# Fitting a nanobody to a DUF7716 domain

How do you grip a surface where greasy side chains sit right beside charged ones? Nonpolar groups gain from being covered, while acidic groups give up their water reluctantly unless they are offered a partner. That is the problem posed by this site on a DUF7716 domain-containing protein from Burkholderia, where a loop and a neighboring helix each carry both kinds of residue.

The target sequence: MLSTPATTASLKHILEHPGDFSGWLSLPPMPWTLDTDGAFIEDPDDPEADTPPTTAPHPDWRVTLNSTTIEDIVINAHDQVDEPSIAQLFDAFVYYVENDEFILL

The starting binder, a 118-residue nanobody: QVQLVESGGGLVQPGGSLRLSCAASGFTFGDYSMIWVRQAPGKGPEWIAYIYRIGAEARDDSTKGRFTISRDNAKNTLYLQMTSLKPEDTALYYCARLDIERGEIDYRGPGTQVTVSS

This is the structural model for those sequences.
Amino acid sequence: MLSTPATTASLKHILEHPGDFSGWLSLPPMPWTLDTDGAFIEDPDDPEADTPPTTAPHPDWRVTLNSTTIEDIVINAHDQVDEPSIAQLFDAFVYYVENDEFILL
Amino acid sequence: QVQLVESGGGLVQPGGSLRLSCAASGFTFGDYSMIWVRQAPGKGPEWIAYIYRIGAEARDDSTKGRFTISRDNAKNTLYLQMTSLKPEDTALYYCARLDIERGEIDYRGPGTQVTVSS
């Protein structure tokens, strides 16, 4: 009896390496910090789906953003400032989750 | 020096409400994420509500919306609105400044006692 484990990483690692992930990021309930672990969920039948999956790997966790959106958030931060700090990347991520908009740094 | 001073605790009957306040000084309040933590006797601390420095309202998922955190940066004050209080909410409640890079509290106040009892 085997199940495929979800890909997990800290928010810090995800924001530092946003191109290393695919699928939709699921997070535990807030509060989030940079050491919070998230898990990426893929739909193997439609890996390019625009619609978030309906299930999280844990009943209390929530699906937040697609990996391509997270990558766009990090790219946008680098377009605004030369070397955004990890705290600025965290702010940009949280802001986008709550407002569906890129933060102004 | 950083100071955080809580107020608004007290004795309340089950089903009641309280509003806790946390007055902050000695730092630029609006630049920091803030958290409410509670600690019941004989138990570890529990992070119950937080608010990001970016002005986004935080959610306290563990209490199913009974507790609401807010901040007034002009008054350097953090709030916790508590409703539908239950005996298990009895604890010392304190506010704290969150270091989001380390996932740690770097400063906390002395706390205000909330006691929910008939």
């Amino acid at each position: 009896m085997l199940s495929t484990p979800a890909t997990t990483a800290s928010l810090k690692h995800i924001l530092e390496h946003p191109g290393d992930f695919s699928g939709w990021l699921s997070l535990p309930p807030m509060p989030w910090t940079l050491d919070t672990d998230g898990a990426f969920i893929e739909d193997p039948d439609d890996p390019e789906a625009d619609t978030p999956p309906t299930t999280a790997p844990h009943p209390d966790w929530r699906v937040t953003l697609n990996s391509t959106t997270i990558e766009d958030i990090v790219i946008n931060a680098h377009d605004q400032v030369d070397e955004p700090s990890i705290a600025q990347l965290f702010d940009a991520f949280v802001y986008y989750v709550e407002n569906d908009e890129f933060i102004l740094l | 020096q950083v100071q955080l001073v809580e107020s608004g605790g007290g004795l309340v009957q089950p089903g009641g409400s309280l509003r806790l306040s946390c007055a902050a000084s000695g730092f630029t309040f609006g630049d920091y994420s803030m958290i409410w933590v509670r600690q019941a006797p004989g138990k570890g601390p529990e992070w119950i509500a937080y608010i990001y420095r970016i002005g986004a309202e935080a959610r306290d998922d563990s209490t199913k919306g009974r507790f609401t955190i807010s901040r007034d940066n002009a008054k350097n004050t953090l709030y916790l609105q508590m409703t539908s209080l239950k005996p298990e909410d009895t604890a010392l409640y304190y506010c704290a400044r969150l270091d989001i890079e380390r996932g740690e509290i770097d400063y906390r106040g002395p706390g205000t006692q909330v006691t929910v009892s008939s």

Every structure and binding outcome here is computed rather than measured, so treat each as a plausible guess. Residues are numbered sequentially along each chain, not by an antibody scheme.

At the start, the binder's framework residue Trp47 and its second binding loop, CDR2, meet the target loop around Pro31. CDR2 also reaches the target helix carrying Phe90, Asp91, Val94 and Tyr95. The third binding loop, CDR3, lies along target Thr33 and Leu34 and touches the same helix. Each mutant is built on the running best and compared with it.

## Tyr52Asn

The binder is altered by Tyr52Asn, and its predicted grip on the target loosens. In CDR2, Tyr52 hydrogen-bonds to the backbone of target Trp32 and rests against Phe90 and Val94, linking loop and helix. The mutant cannot be placed reliably on the target. Asparagine can form hydrogen bonds too, but presumably lacks the reach and broad ring to do both jobs.

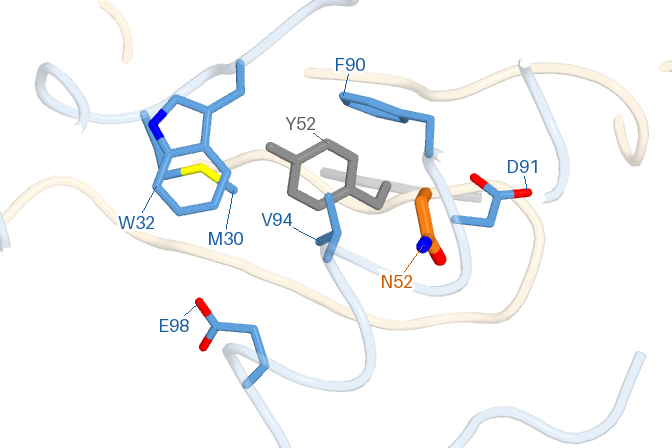
Tyr52Asn, with the old side chain in gray, the new one in orange, and target Met30, Trp32, Phe90, Asp91, Val94 and Glu98 in blue. The close-ups each come from a single predicted structure, whose polar contacts are dashed; the description keeps to bonds found in a majority of the models.

## Glu57Tyr

With Glu57Tyr, the modelled interface is likely about as good as that of the running best. Glutamate and tyrosine both merely graze target Glu98, which suggests that this CDR2 side chain contributes little. The mutation is not carried forward.

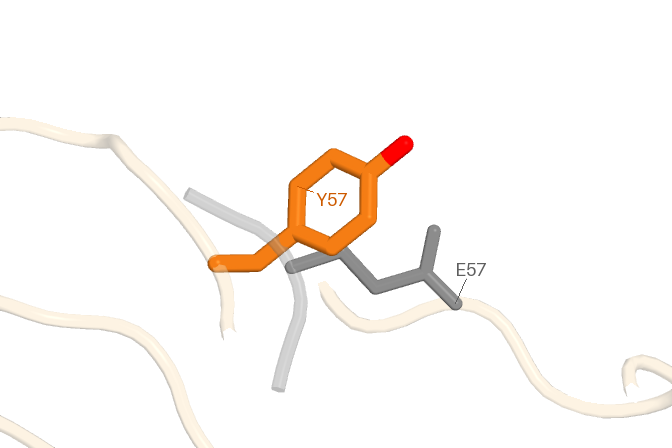
Glu57Tyr, with no target residue close enough to be drawn.

## Arg53Lys and Arg102Thr

Introduced into the running best, Arg53Lys and Arg102Thr produce a predicted loss in binding. Arg53 in CDR2 forms a salt bridge with target Asp91, whereas Arg102 in CDR3 only brushes target Asp35. The mutant has no dependable binding pose. Lysine keeps the charge but lacks arginine's forked hydrogen-bonding tip, a possible cause, although the two mutations cannot be separated here.

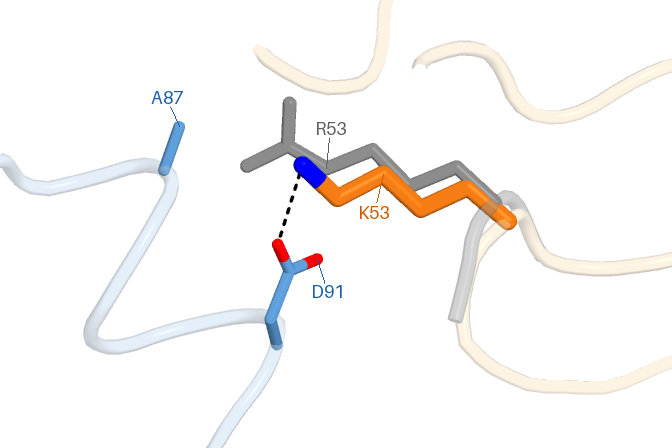
Arg53Lys beside target Ala87 and Asp91.

## Gly103Asn

Predicted affinity with Gly103Asn is compromised. Gly103 in CDR3 sits just within reach of target Thr33 and Asp35, and with asparagine there the binder's placement becomes uncertain. Glycine fits tight spaces and unusual backbone angles, and either property could matter here.

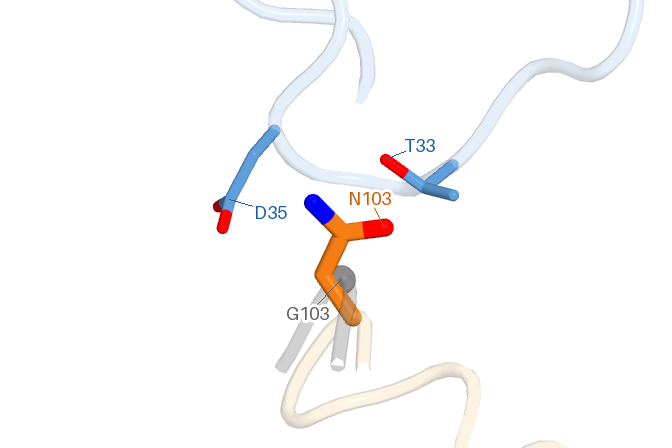
Gly103Asn beside target Thr33 and Asp35.

## Arg53Ile

The binder with Arg53Ile is a weaker predicted hit than the running best. No trustworthy pose emerges, but isoleucine cannot replace the salt bridge to target Asp91. Because position 53 changes alone this time, the case for arginine is more direct.

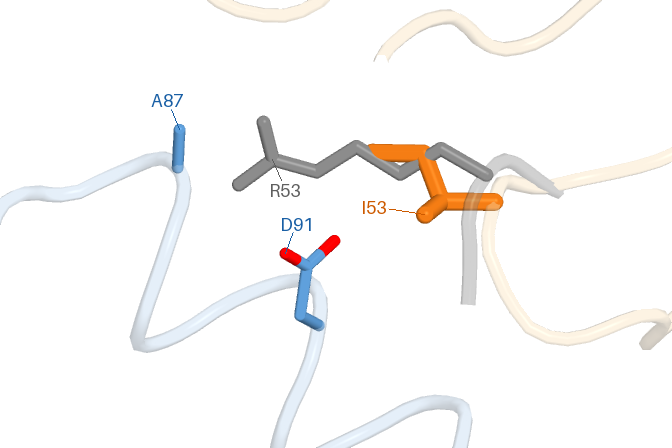
Arg53Ile, laid onto the earlier design's pose, with target Ala87 and Asp91.

## Ala56Gly

The Ala56Gly mutant is expected to bind less strongly. Ala56 in CDR2 makes only glancing contact with target Glu98, and the mutant has no clear pose, so contacts explain little. Glycine may make the loop too flexible. The starting design remains the running best.

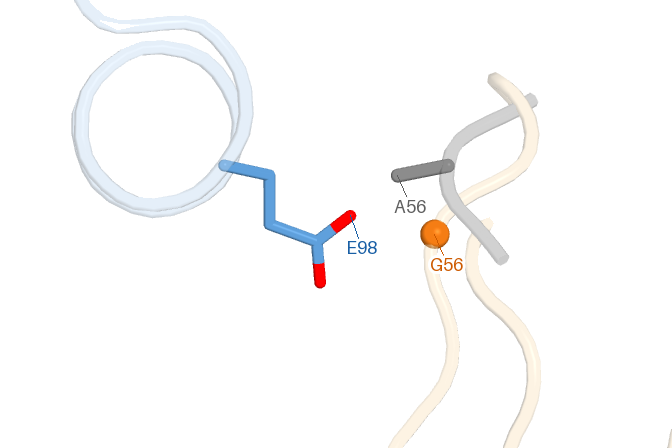
Ala56Gly, laid onto the earlier design's pose, with target Glu98.

## Arg59Tyr

The binder is altered by Arg59Tyr, and its predicted grip tightens. Arg59 in CDR2 skims target Met30, while the tyrosine makes no lasting contact with the target. Binder Tyr50 also loses its packing against Met30. These contacts do not explain the gain, but Arg59Tyr joins the running best.

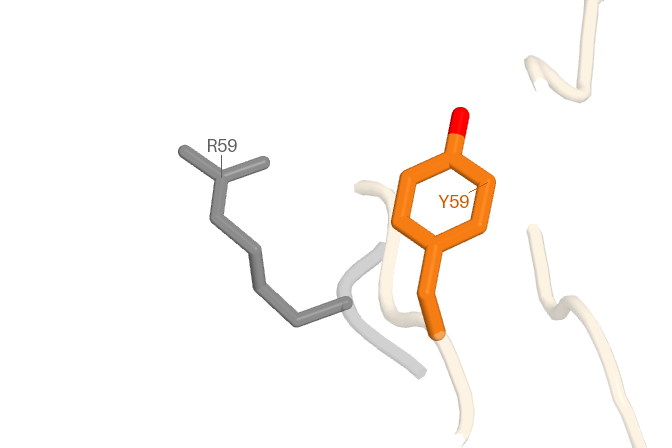
Arg59Tyr, with no target residue near enough to be drawn.

## Ala56Leu and Leu98Val

With Ala56Leu and Leu98Val, the modelled interface is likely far better than that of the running best. Where Ala56 hardly reaches target Val94 and Glu98, Leu56 settles against Met30 and Glu98. In CDR3, Leu98 presses on target Thr33, which the shorter valine only grazes.

Leucine at 56 plausibly fills spare room between the target's loop and helix. Neither mutation is tested alone, however, so the credit belongs to the pair, and both are carried forward.

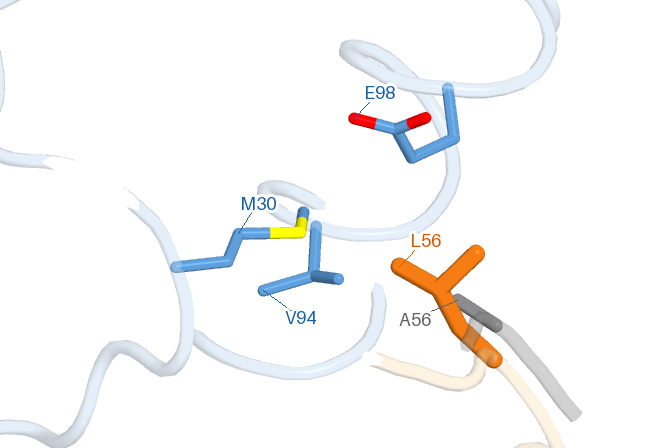
Ala56Leu among target Met30, Val94 and Glu98.

## Leu56Lys

Introduced into the running best, Leu56Lys produces a loss in computed binding. Lysine keeps leucine's contacts with target Met30 and Glu98 and even adds a salt bridge to Glu98. A new ion pair need not be a net gain: it may fail to repay the cost of stripping water from the charges, and lysine's slender chain may fill the space less well. Leu56 stays.

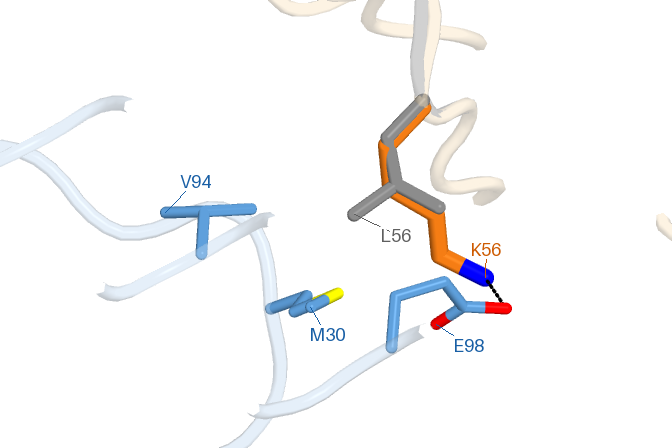
Leu56Lys among target Met30, Val94 and Glu98.

## Ser33Asp

Predicted affinity with Ser33Asp is improved. The binder's Ser33, in CDR1, has no persistent target contact, and aspartate only just reaches target Phe90. So faint a contact does not account for the result, and the effect may be indirect. Asp33 enters the running best.

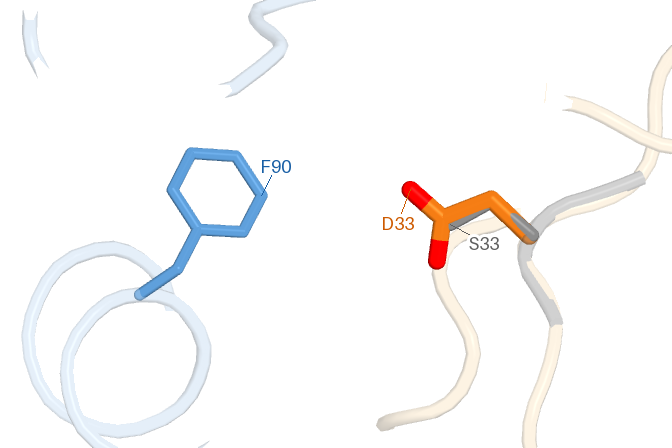
Ser33Asp beside target Phe90.

## Ile54Lys

The binder with Ile54Lys is a weaker predicted hit than the running best. Ile54 in CDR2 lies across Asp91, Val94 and Tyr95 on the target helix. Lysine retains only the contact with Asp91, and a new contact between binder Ile100 and target Thr33 does not make up the difference. Covering the helix's nonpolar side chains seems to matter more than offering its aspartate another positive charge.

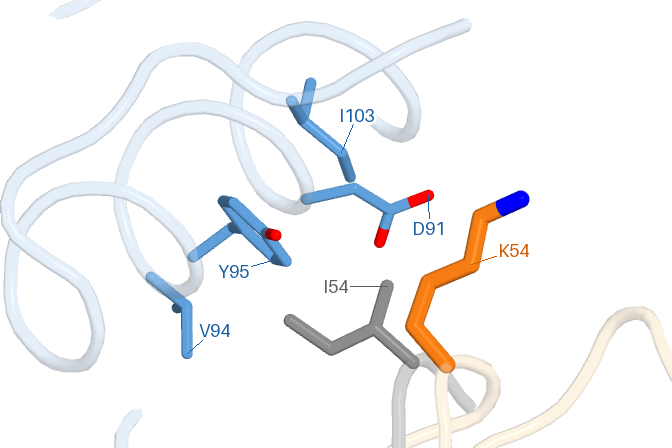
Ile54Lys with target Asp91, Val94, Tyr95 and Ile103.

## Ile54Asn and Glu101Ala

The mutant carrying Ile54Asn and Glu101Ala is expected to bind far less strongly. It swaps the isoleucine covering target Val94 and Tyr95 for a polar residue, and trims the CDR3 glutamate that leans on target Leu34. No convincing pose results. The outcome fits a need for a nonpolar side chain at 54, though either mutation could be responsible.

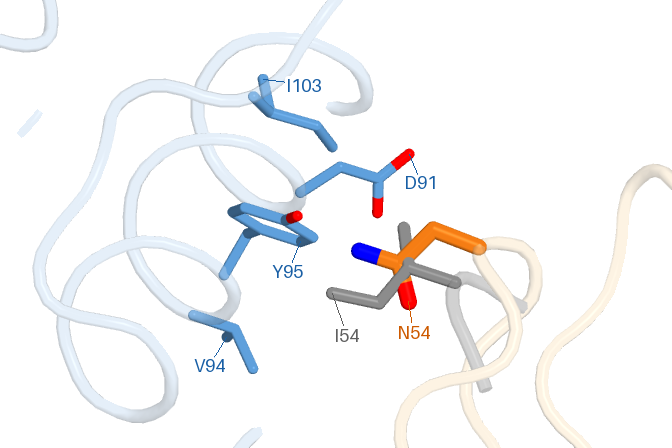
Ile54Asn with target Asp91, Val94, Tyr95 and Ile103.

## Leu56Phe and Gly103Ala

The binder is altered by Leu56Phe and Gly103Ala, and its predicted grip loosens sharply. In the running best, Leu56 touches target Met30, Val94 and Glu98. Phenylalanine keeps Glu98 but trades the other two for Tyr95, while Ala103 presses on target Asp35, which glycine only brushes.

The changes spread. Binder Ile100 loses both its backbone hydrogen bond and its packing with target Leu34, and binder Arg53 no longer packs against Asp91, although binder Glu101 gains contact with target Ile86. Extra bulk at one or both positions may push the binder out of its seat.

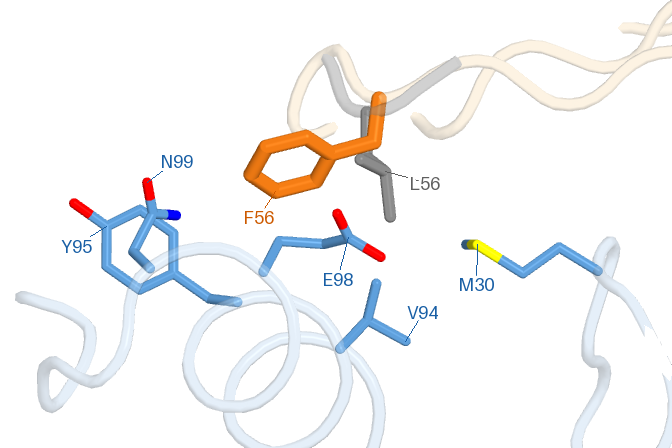
Leu56Phe with target Met30, Val94, Tyr95, Glu98 and Asn99.

## Ile54Lys and Ile100Leu

With Ile54Lys and Ile100Leu, the modelled interface is likely far worse than that of the running best. Lys54 again gives up target Val94 and Tyr95, and now binder Tyr52 loses Val94 too. In CDR3, Leu100 keeps isoleucine's backbone hydrogen bond and its contacts with target Leu34, Ala87 and Phe90, and adds Thr33. The drop exceeds that for Ile54Lys alone, suggesting that leucine's different branching carries a cost, at least in this pairing.

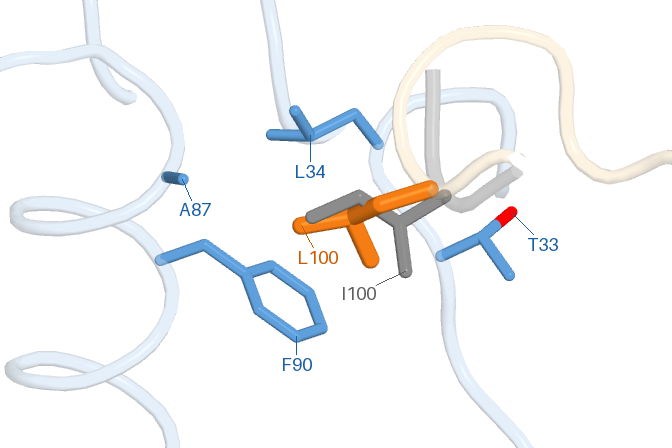
Ile100Leu with target Thr33, Leu34, Ala87 and Phe90.

## Tyr50Val

Introduced into the running best, Tyr50Val produces a large predicted loss in binding. Tyr50 in CDR2 rests on target Pro31, and with valine in its place the complex cannot be modelled with confidence. Aromatic rings pair well with proline, and valine is probably too short to supply an equivalent surface.

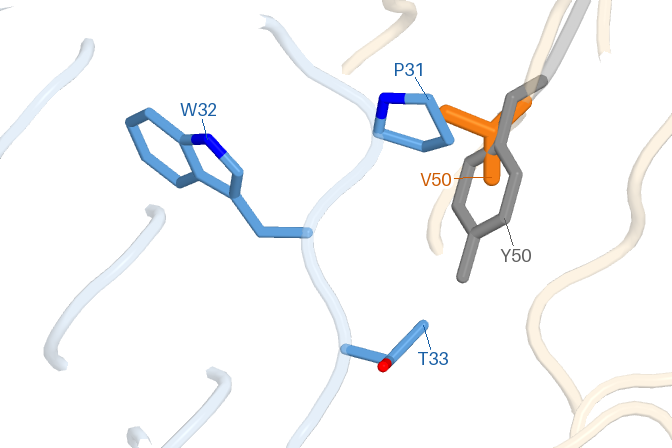
Tyr50Val beside target Pro31, Trp32 and Thr33.

## Ile100Tyr

Predicted affinity with Ile100Tyr is severely compromised. Like isoleucine, tyrosine makes the backbone hydrogen bond to target Leu34 and contacts Leu34, Ala87 and Phe90. Elsewhere, binder Arg53 loses its packing against target Asp91. That alone hardly explains so large a drop, but the bigger ring may fit poorly while touching the same neighbors. Ile100 stays.

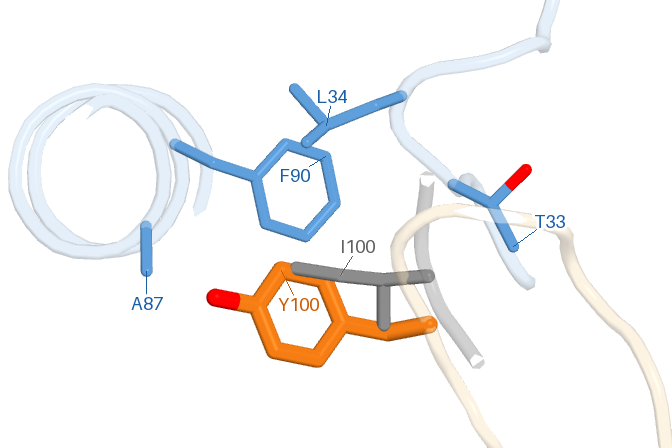
Ile100Tyr with target Thr33, Leu34, Ala87 and Phe90.

## Arg59Tyr, Ala56Leu, Leu98Val and Ser33Asp together

The overall best design carries these four mutations. It is predicted to bind far better than the start, and its interface is modelled with confidence.

Its sequence: QVQLVESGGGLVQPGGSLRLSCAASGFTFGDYDMIWVRQAPGKGPEWIAYIYRIGLEAYDDSTKGRFTISRDNAKNTLYLQMTSLKPEDTALYYCARVDIERGEIDYRGPGTQVTVSS

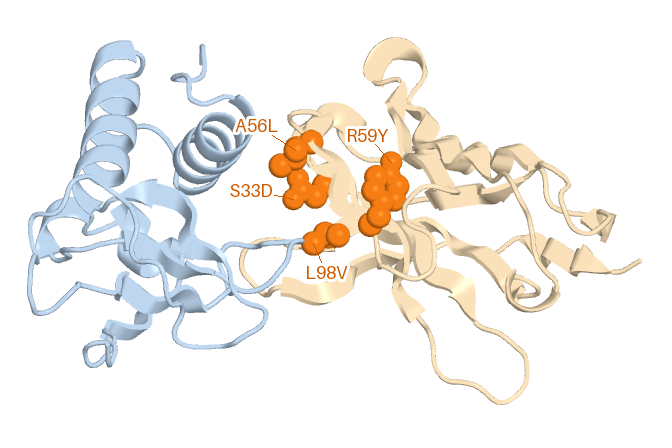
The whole final complex, with the target in pale blue, the binder in pale orange and the side chains that differ from the start as orange spheres.

## What this target wants from a binder

The predictions favor a CDR2 that spans the target's loop and helix. Aromatic residues suit the loop: binder Tyr50 joins framework Trp47 on target Pro31, and binder Tyr52 hydrogen-bonds to the Trp32 backbone while covering Phe90 and Val94. Medium-sized, branched nonpolar side chains suit the adjoining surface, with binder Ile54 on target Val94 and Tyr95, and binder Leu56 between Met30, Val94 and Glu98. The favored ion pair joins binder Arg53 to target Asp91.

In CDR3, they favor isoleucine at 100, bonded through its backbone to target Leu34 and tucked against Ala87 and Phe90, with glycine kept at binder position 103. The binder's Asp33 and Tyr59 help for reasons the contacts leave open, and the separate contributions of its Val98 and Glu101 are unknown.

The predictions argue against shrinking the aromatics at binder positions 50 and 52, removing the arginine at 53, or placing lysine at 54 or 56 simply because an acid is nearby. They also disfavor tyrosine at 100 and, less certainly, phenylalanine at 56. On this mixed surface, a well-fitted nonpolar side chain appears to be worth more than extra charge or sheer bulk.